A binder for this site on a GntR family transcriptional regulator from Burkholderiales faces two kinds of chemistry at once. The target's helices present methionines and aromatic rings, while arginines, lysines and glutamates crowd around them and along a neighboring loop. A nanobody has to cover the greasy surface while making room for those charges.

The target sequence: MYIDSSSFPLVRMGYERDKAVPVDRLLEDFSALLARGQAFVFFSDGDMAQEERSPEERKQVVLWMKARRLELKSLVRALVHAEPDAQKRAEAEAFAQMFGKAWGYPMLLVASLEEAQQRARELLGSD

The starting nanobody, 113 residues long: DVQLVESGGGLVQPGGSLRLSCAASESISRIDNVAWYRQGPGEQRELVAVILGGFWIDYADSVKGRFTISRDNAKNMVYLLMSNLRPEDTAVYYCNRPFAYPWGQGTQVTVSS

Co-folded model of the target and the binder:
């Protein structure tokens, strides 16, 4: 997993294994996003289910998330995830709702990366 | 790839209890998200319980207070403890990671007098 903030406030979460970064680097990148103090949106596509972490890495992510949850809730408008298959998207809707309770920002499911970027711009435009 | 195989289904009377098991082919300690789903006759598959990010546990409203999801990393097992079972809990139960395909065969739970 990695993030690409080159188009901030639209921030891509990527799952390509050849671009994945160590958890320490990932959390530094997340911390840098929060430190900007400006609202932003994550968007993604691809295979979320293939993401894996060691127990030690997962504890590190959980502790970081708990420490930063107020900032996450305040600054992250959503994670907009593209899933082109309508049946897969429908089956994931309940998980997306529960994601929001855990992370403090909503997960939204859309049909394409283009739609994800459009939805992200709308979320930011309602300042 | 981690394969998840469901077991422990059966016939149970209303008000009864049952524990479903989900055995992993590899270490589940590396999996962030794992969930139980169910599909009743002629129904869509619904999420009933989730462990999210290894720490957050949530339930569908229809099972809250009656079902308990848990994991045992040492045994590579995920469990669903179902209590106070009702006829409407009759379904095939699936253990899966959210967004993962294909689905397993599932395990049948039948609640009938």
């Amino acid at each position: 997993m990695y993030i690409d903030s080159s188009s901030f406030p639209l921030v891509r979460m990527g799952y390509e294994r050849d671009k994945a970064v160590p958890v320490d680097r990932l959390l530094e990148d997340f911390s840098a996003l929060l430190a900007r103090g400006q609202a932003f949106v994550f968007f993604s596509d691809g295979d979320m289910a293939q993401e894996e972490r060691s127990p030690e890495e997962r504890k590190q992510v959980v502790l970081w998330m708990k420490a930063r949850r107020l900032e996450l809730k305040s600054l992250v408008r959503a994670l907009v995830h593209a899933e082109p298959d309508a049946q897969k998207r429908a089956e994931a809707e309940a998980f997306a709702q529960m994601f929001g309770k855990a992370w403090g920002y909503p997960m939204l499911l859309v049909a394409s990366l283009e739609e994800a970027q459009q939805r992200a711009r709308e979320l930011l435009g309602s300042d | 790839d981690v394969q998840l195989v469901e077991s422990g289904g059966g016939l149970v009377q209303p008000g009864g209890s049952l524990r479903l098991s989900c055995a992993a082919s590899e270490s589940i300690s590396r999996i962030d998200n794992v969930a139980w789903y169910r599909q009743g006759p002629g129904e869509q598959r619904e999420l009933v319980a989730v462990i999210l990010g290894g720490f957050w546990i949530d339930y569908a409203d229809s099972v809250k207070g009656r079902f308990t999801i848990s994991r045992d990393n040492a045994k590579n097992m995920v469990y669903l403890l179902m209590s106070n079972l009702r006829p409407e809990d009759t379904a095939v139960y699936y253990c899966n990671r959210p967004f993962a395909y294909p689905w397993g065969q599932g395990t049948q739970v039948t609640v009938s007098s």

Residues are numbered sequentially along each chain, not by an antibody scheme. All structures and effects on binding here are computed, and none has been tested by experiment.

At the start, the binder's CDR1 lies along target residues Glu52 to Arg58, while its CDR2 and CDR3 meet around target Phe95. Each round alters the working design, meaning the best so far, and is compared with it.

## Round 1: Positions 30 and 52

What does R30G+L52I do to the starting design?

Result: Predicted binding is essentially unchanged, so neither change is kept. Binder Gly30 loses arginine's salt bridge to target Glu52 but retains the backbone hydrogen bond to target Arg53. In CDR2, Ile52 still touches the target's Phe95 and Met98, and trades its Phe99 for Ala102 and Trp103. A similar hydrophobic side chain appears acceptable here.

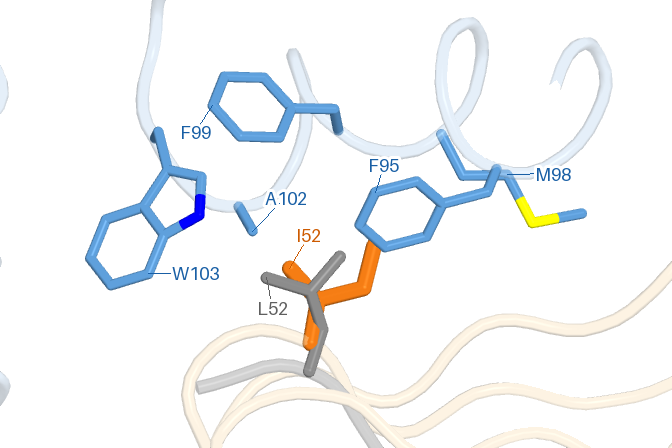
L52I beside target Phe95, Met98, Phe99, Ala102 and Trp103, with the old side chain gray, the new one orange and the target's residues blue. Only one of the repeated predictions is pictured each time, with dashes for its possible hydrogen bonds; the discussion ignores those that don't recur across predictions.

## Round 2: A tyrosine and an aspartate

How does L52Y+F99D fare?

Result: The pair is predicted to weaken binding greatly and is dropped. No reliable bound arrangement emerges, so there are no new contacts to read. Binder Leu52 had rested on target Phe95, Met98 and Phe99, while the binder's own Phe99, in CDR3, sat among target Met48, His81, Ala92, Phe95, Met107 and Leu109. A charge in that largely nonpolar pocket is probably costly, though the bulkier tyrosine may contribute.

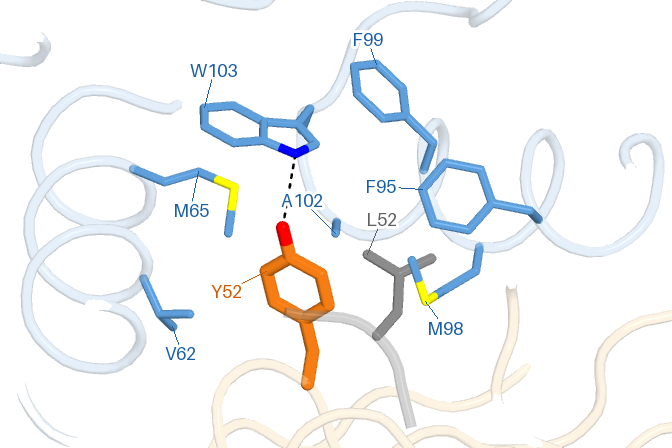
L52Y with target residues including Phe95, Met98, Phe99 and Trp103.

## Round 3: Positions 59 and 99

What happens with Y59L+F99Y?

Result: Binding is predicted to weaken, and the working design stands. The nanobody docks differently. Its residue 59, previously just grazing target Met98, now makes a backbone hydrogen bond to target Lys101. Binder Tyr99 touches the target's Met48, Ala49 and Phe95 but misses the rest of the pocket. The added hydroxyl may fit poorly, although the altered docking and second change blur the cause.

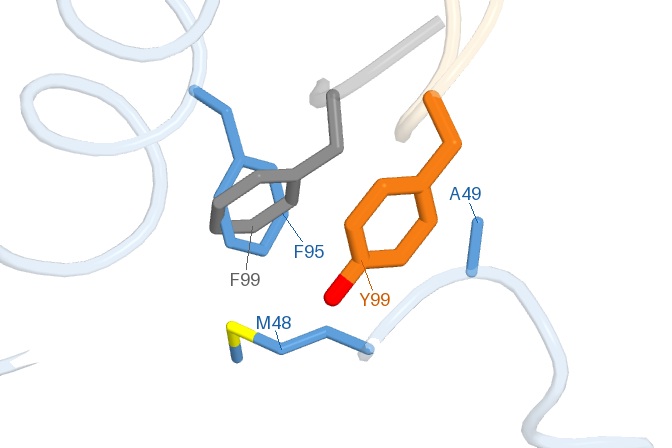
F99Y near target Met48, Ala49 and Phe95, with the old binder laid onto the new pose.

## Round 4: A glutamate and a tryptophan

Where does V50E+F99W lead?

Result: This combination is predicted to weaken binding sharply and is discarded. Binder Val50 covered target Phe95 and Met98, whereas Glu50 lies against target Lys101. Binder Trp99 loses the target's His81, Met107 and Leu109, and binder Asn33 and Leu47 come off target Phe95. Both a charge on the greasy patch and an oversized ring are plausible causes.

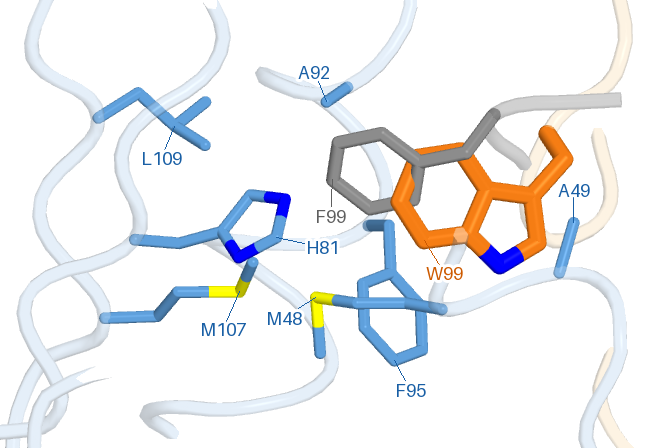
F99W with target Met48, Ala49, His81, Ala92, Phe95, Met107 and Leu109.

## Round 5: Positions 32 and 56

What is the effect of D32N+W56F?

Result: The pair is predicted to strengthen binding, and both changes enter the working design. In CDR1, Asn32 gives up aspartate's salt bridges to target Arg53 and Arg58 and only brushes that region. In CDR2, Phe56 rests on target Lys101 and Ala102, as tryptophan did. Binder Arg30 gains packing on target Glu52 and a salt bridge to target Glu57. These contacts do not clearly explain the gain, and neither change can claim it alone.

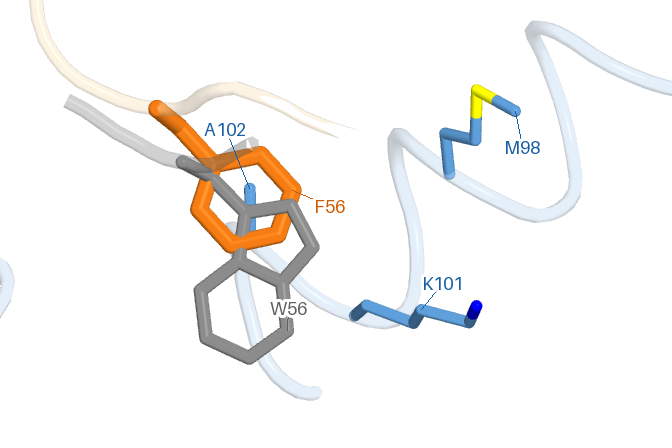
W56F beside target Met98, Lys101 and Ala102.

## Round 6: Serine at 58

How does the interface respond to D58S?

Result: The swap is predicted to weaken binding, so Asp58 stays in CDR2. Serine keeps the contact with target Met98 but loses the salt bridge to target Lys101, and binder Leu52 slips from target Phe99 to Met98. The lost charge pair is the likeliest cause, especially as the binder's Lys64 sits near that same target lysine.

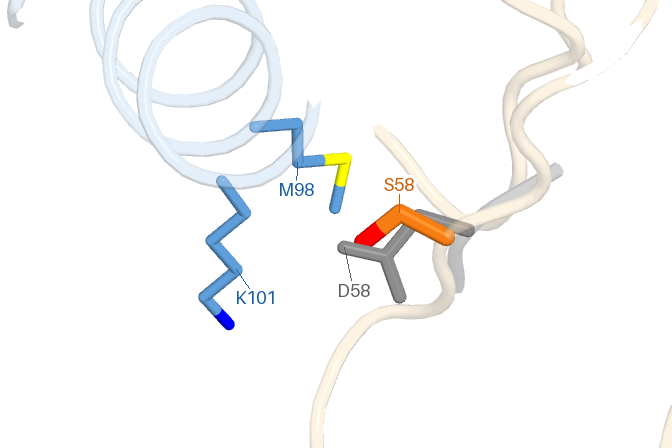
D58S with target Met98 and Lys101.

## Round 7: Positions 30 and 101

What follows from R30E+Y101I?

Result: Predicted binding holds about level, and the pair is not adopted. Binder Glu30 loses the salt bridges to target Glu52 and Glu57 and puts a like charge near Glu52, yet its backbone bond to target Arg53 survives. In CDR3, Ile101 leans on target Lys88 as tyrosine did. Together with round 1, this suggests that the charge at binder position 30 matters little.

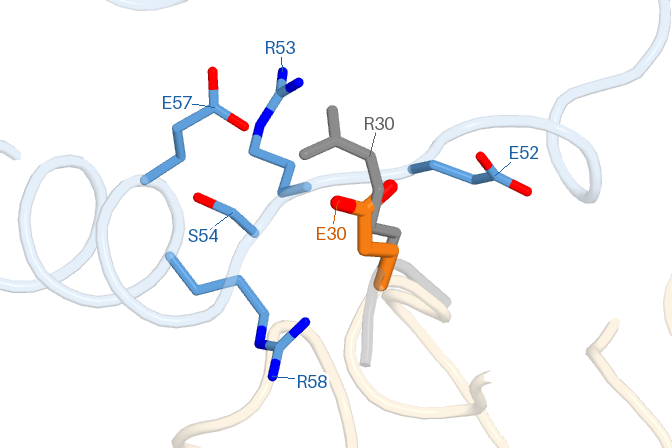
R30E among target Glu52, Arg53, Ser54, Glu57 and Arg58.

## Round 8: Alanine at 29

Does S29A shift the prediction?

Result: Binding is predicted to stay much the same, and Ser29 remains in CDR1. Alanine preserves both the packing on target Pro55 and the backbone hydrogen bond to target Arg58, so serine's hydroxyl seems dispensable.

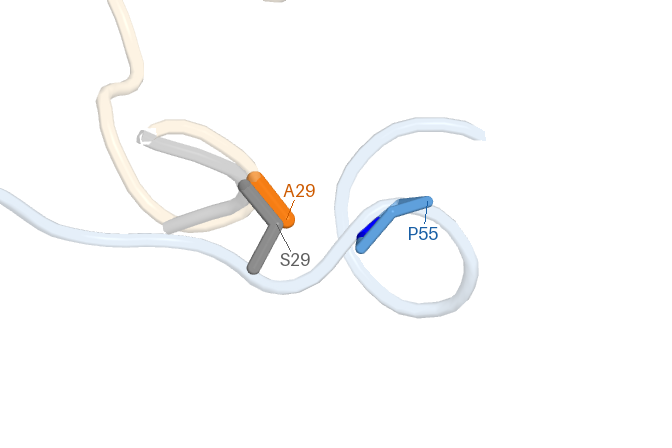
S29A next to target Pro55.

## Round 9: Tryptophan at 29

And what about S29W?

Result: There is again no real difference in predicted binding, and the working design is unchanged. Binder Trp29 keeps serine's contacts and adds target Ser54, while binder Arg30 loses its salt bridge to target Glu57. Tolerance of both alanine and tryptophan suggests an open edge of the interface.

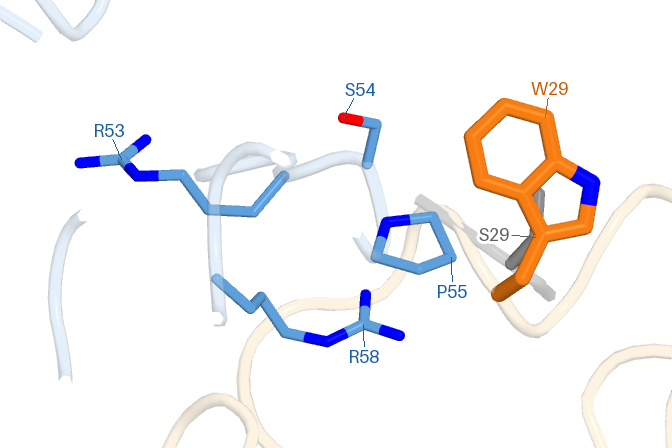
S29W with target Arg53, Ser54, Pro55 and Arg58.

## Round 10: Histidine at 32

What does N32H bring?

Result: Histidine is predicted to weaken binding and is rejected. It presses on target Glu51 and Arg58, which asparagine scarcely reached, but binder Ile31 loses its backbone hydrogen bond to Arg58. The ring may nudge CDR1 out of place, so closer contact need not mean a better fit.

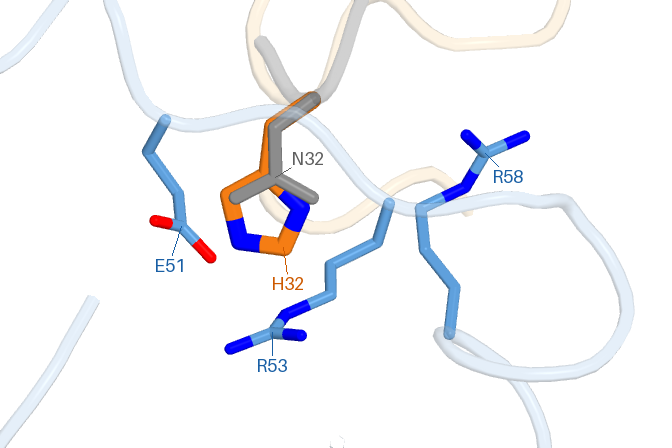
N32H beside target Glu51, Arg53 and Arg58.

## Round 11: Positions 33 and 52

How does N33M+L52D turn out?

Result: These changes are predicted to weaken binding severely, and neither is kept. Binder Met33 touches target Phe95 as asparagine did. Binder Asp52, however, abandons leucine's contacts with target Phe95 and Phe99 and merely skims target Arg58. Binder Val50 also leaves target Phe95. A carboxylate facing aromatic rings is the likelier culprit, though it is not tested alone.

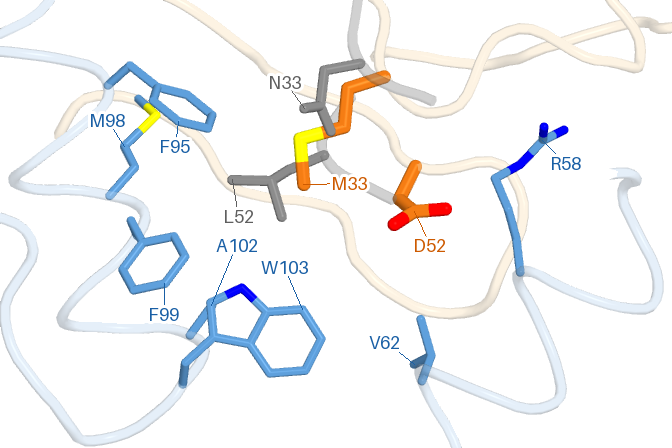
L52D and N33M with target residues including Arg58, Phe95, Met98 and Phe99.

## Round 12: An isoleucine and a phenylalanine

What comes of F55I+R97F?

Result: The pair is predicted to weaken binding and is set aside. In CDR2, Ile55 retains phenylalanine's contact with target Val62. In CDR3, Phe97 cannot replace arginine's hydrogen bond to the backbone of target Ala49 and finds no lasting partner. That loss may matter, but binder Ser29 and Phe56 also shed contacts.

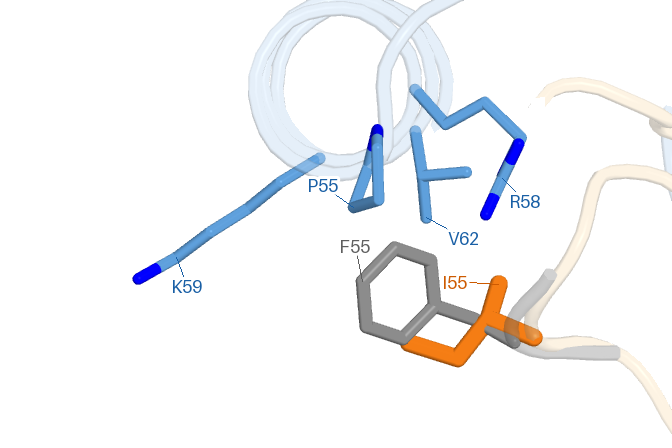
F55I near target Pro55, Arg58, Lys59 and Val62.

## Round 13: Positions 29 and 58

What does S29F+D58L do?

Result: Binding is predicted to weaken, leaving the working design in place. Binder Phe29 loses serine's hold on target Pro55 and Arg58. Binder Leu58 touches target Met98 and Lys101 but cannot form the salt bridge. Since position 29 accepts tryptophan, and removing Asp58 is unfavorable in round 6, suspicion falls mainly on the lost charge.

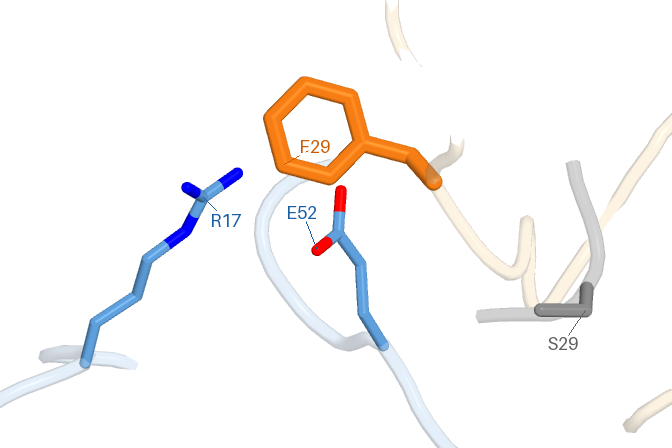
S29F with target Arg17 and Glu52, the old binder laid onto the new pose.

## Round 14: Positions 53 and 59

Does G53N+Y59D make a difference?

Result: Predicted binding barely moves, so the pair is not carried forward. Binder Gly53 hardly reached target Arg58 and Val62, whereas Asn53 lies against Arg58 and hydrogen-bonds to its backbone. Binder Asp59, like tyrosine, only grazes target Met98. CDR1 gains hydrogen bonds through Asn32 and loses one through Ile31, so gains and losses may cancel.

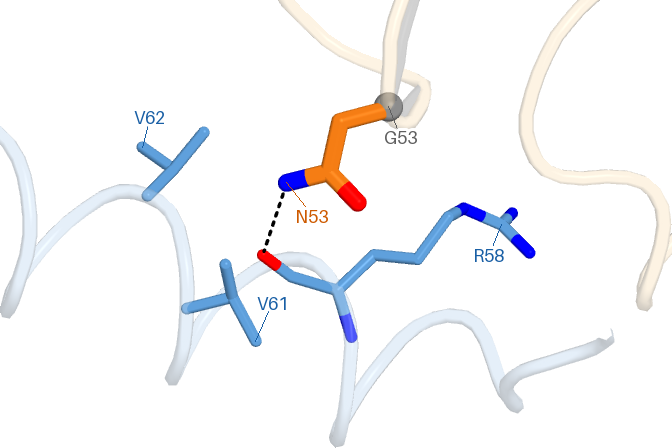
G53N beside target Arg58, Val61 and Val62.

## Round 15: Serine at 99

What is the outcome of F99S?

Result: Serine is predicted to weaken binding, and the binder keeps Phe99. The small polar side chain gives up the target's Met48, His81, Ala92, Phe95 and Leu109 for a faint touch on its Asp47. This single change supports the idea that the pocket needs filling.

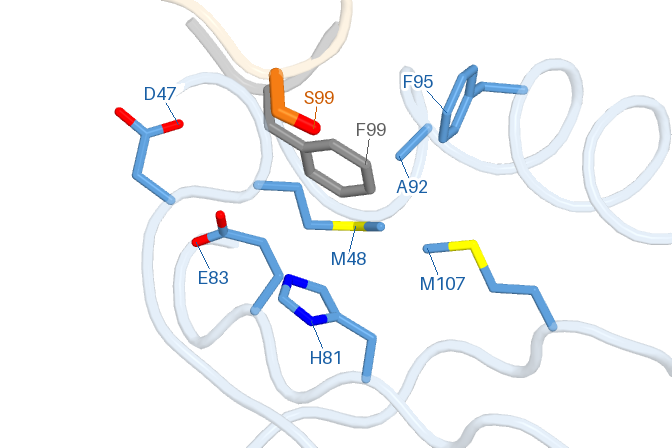
F99S with target residues including Asp47, Met48, His81, Ala92 and Phe95.

## Round 16: Alanine at 54

How does G54A compare with the working design?

Result: The two are predicted to bind about equally, and Gly54 stays in CDR2. Where glycine barely met target Arg58, alanine packs against both Arg58 and Val62. One methyl group perhaps buries too little surface to matter.

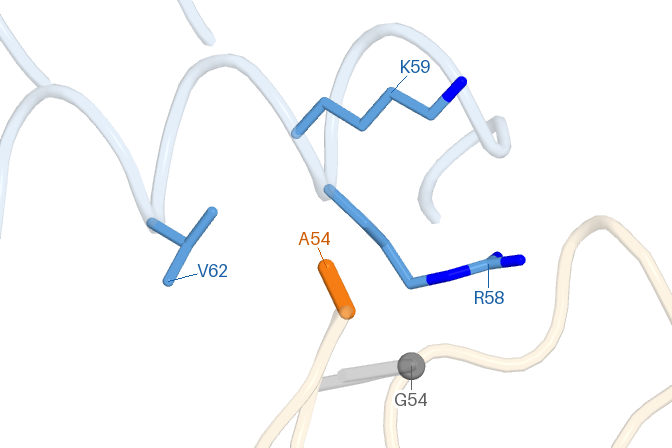
G54A near target Arg58, Lys59 and Val62.

## Round 17: Phenylalanine at 53

What happens with G53F?

Result: The change is predicted to strengthen binding and joins the working design. Where glycine made almost no contact, binder Phe53 nestles among target Arg53, Arg58, Val61, Val62 and Trp103. The ring probably fills a hollow lined by nonpolar groups and arginine side chains, reaching surface that asparagine does not. Binder Asn32 also gains a hydrogen bond to the backbone of target Glu51, while binder Arg30 loses its salt bridge to target Glu52.

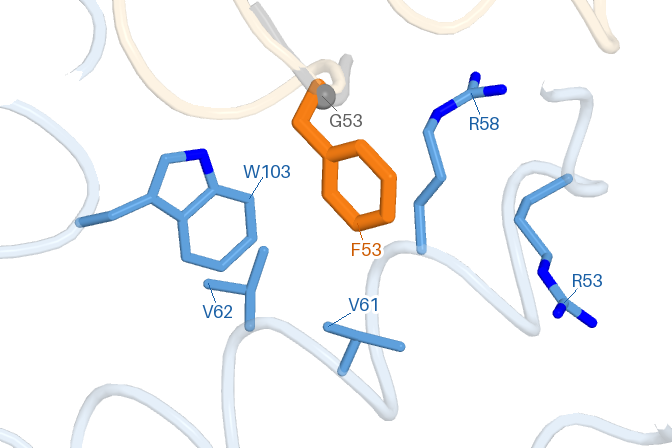
G53F among target Arg53, Arg58, Val61, Val62 and Trp103.

## What this target wants

The best design carries D32N+G53F+W56F. It has a confidently modeled interface and is predicted to bind far more strongly than the starting nanobody.

Its sequence: DVQLVESGGGLVQPGGSLRLSCAASESISRINNVAWYRQGPGEQRELVAVILFGFFIDYADSVKGRFTISRDNAKNMVYLLMSNLRPEDTAVYYCNRPFAYPWGQGTQVTVSS

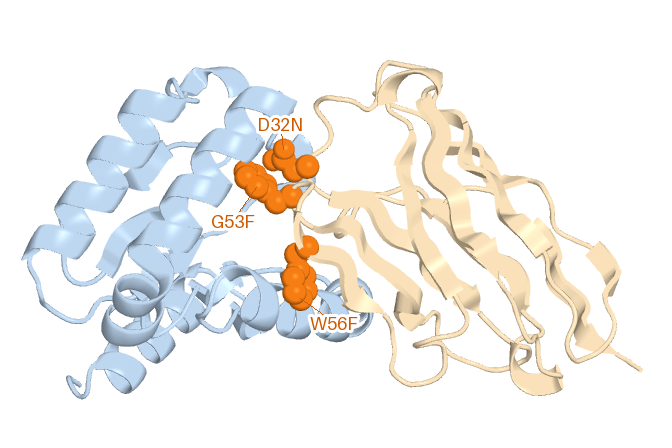
The whole final complex, with the target pale blue, the binder pale orange and the side chains that differ from the start as orange spheres.

The predictions favor a hydrophobic center. Binder Phe99 fills the pocket around target Met48 and Ala92, and binder Phe53 fills the hollow by target Val61 and Trp103. Aliphatic side chains at binder positions 50 and 52 cover target Phe95.

Around that center, they favor binder Asp58 opposite target Lys101, the Asn32 and Phe56 combination and, less certainly, Arg97 bonded to the backbone of target Ala49. Binder positions 29 and 30 bond through their backbones and accept varied side chains.

They disfavor histidine at binder position 32, removing the charge at 58 and shrinking Phe99. Designs with acids at 50, 52 or 99, or larger rings at 99, also score poorly, though each of those carries a second change.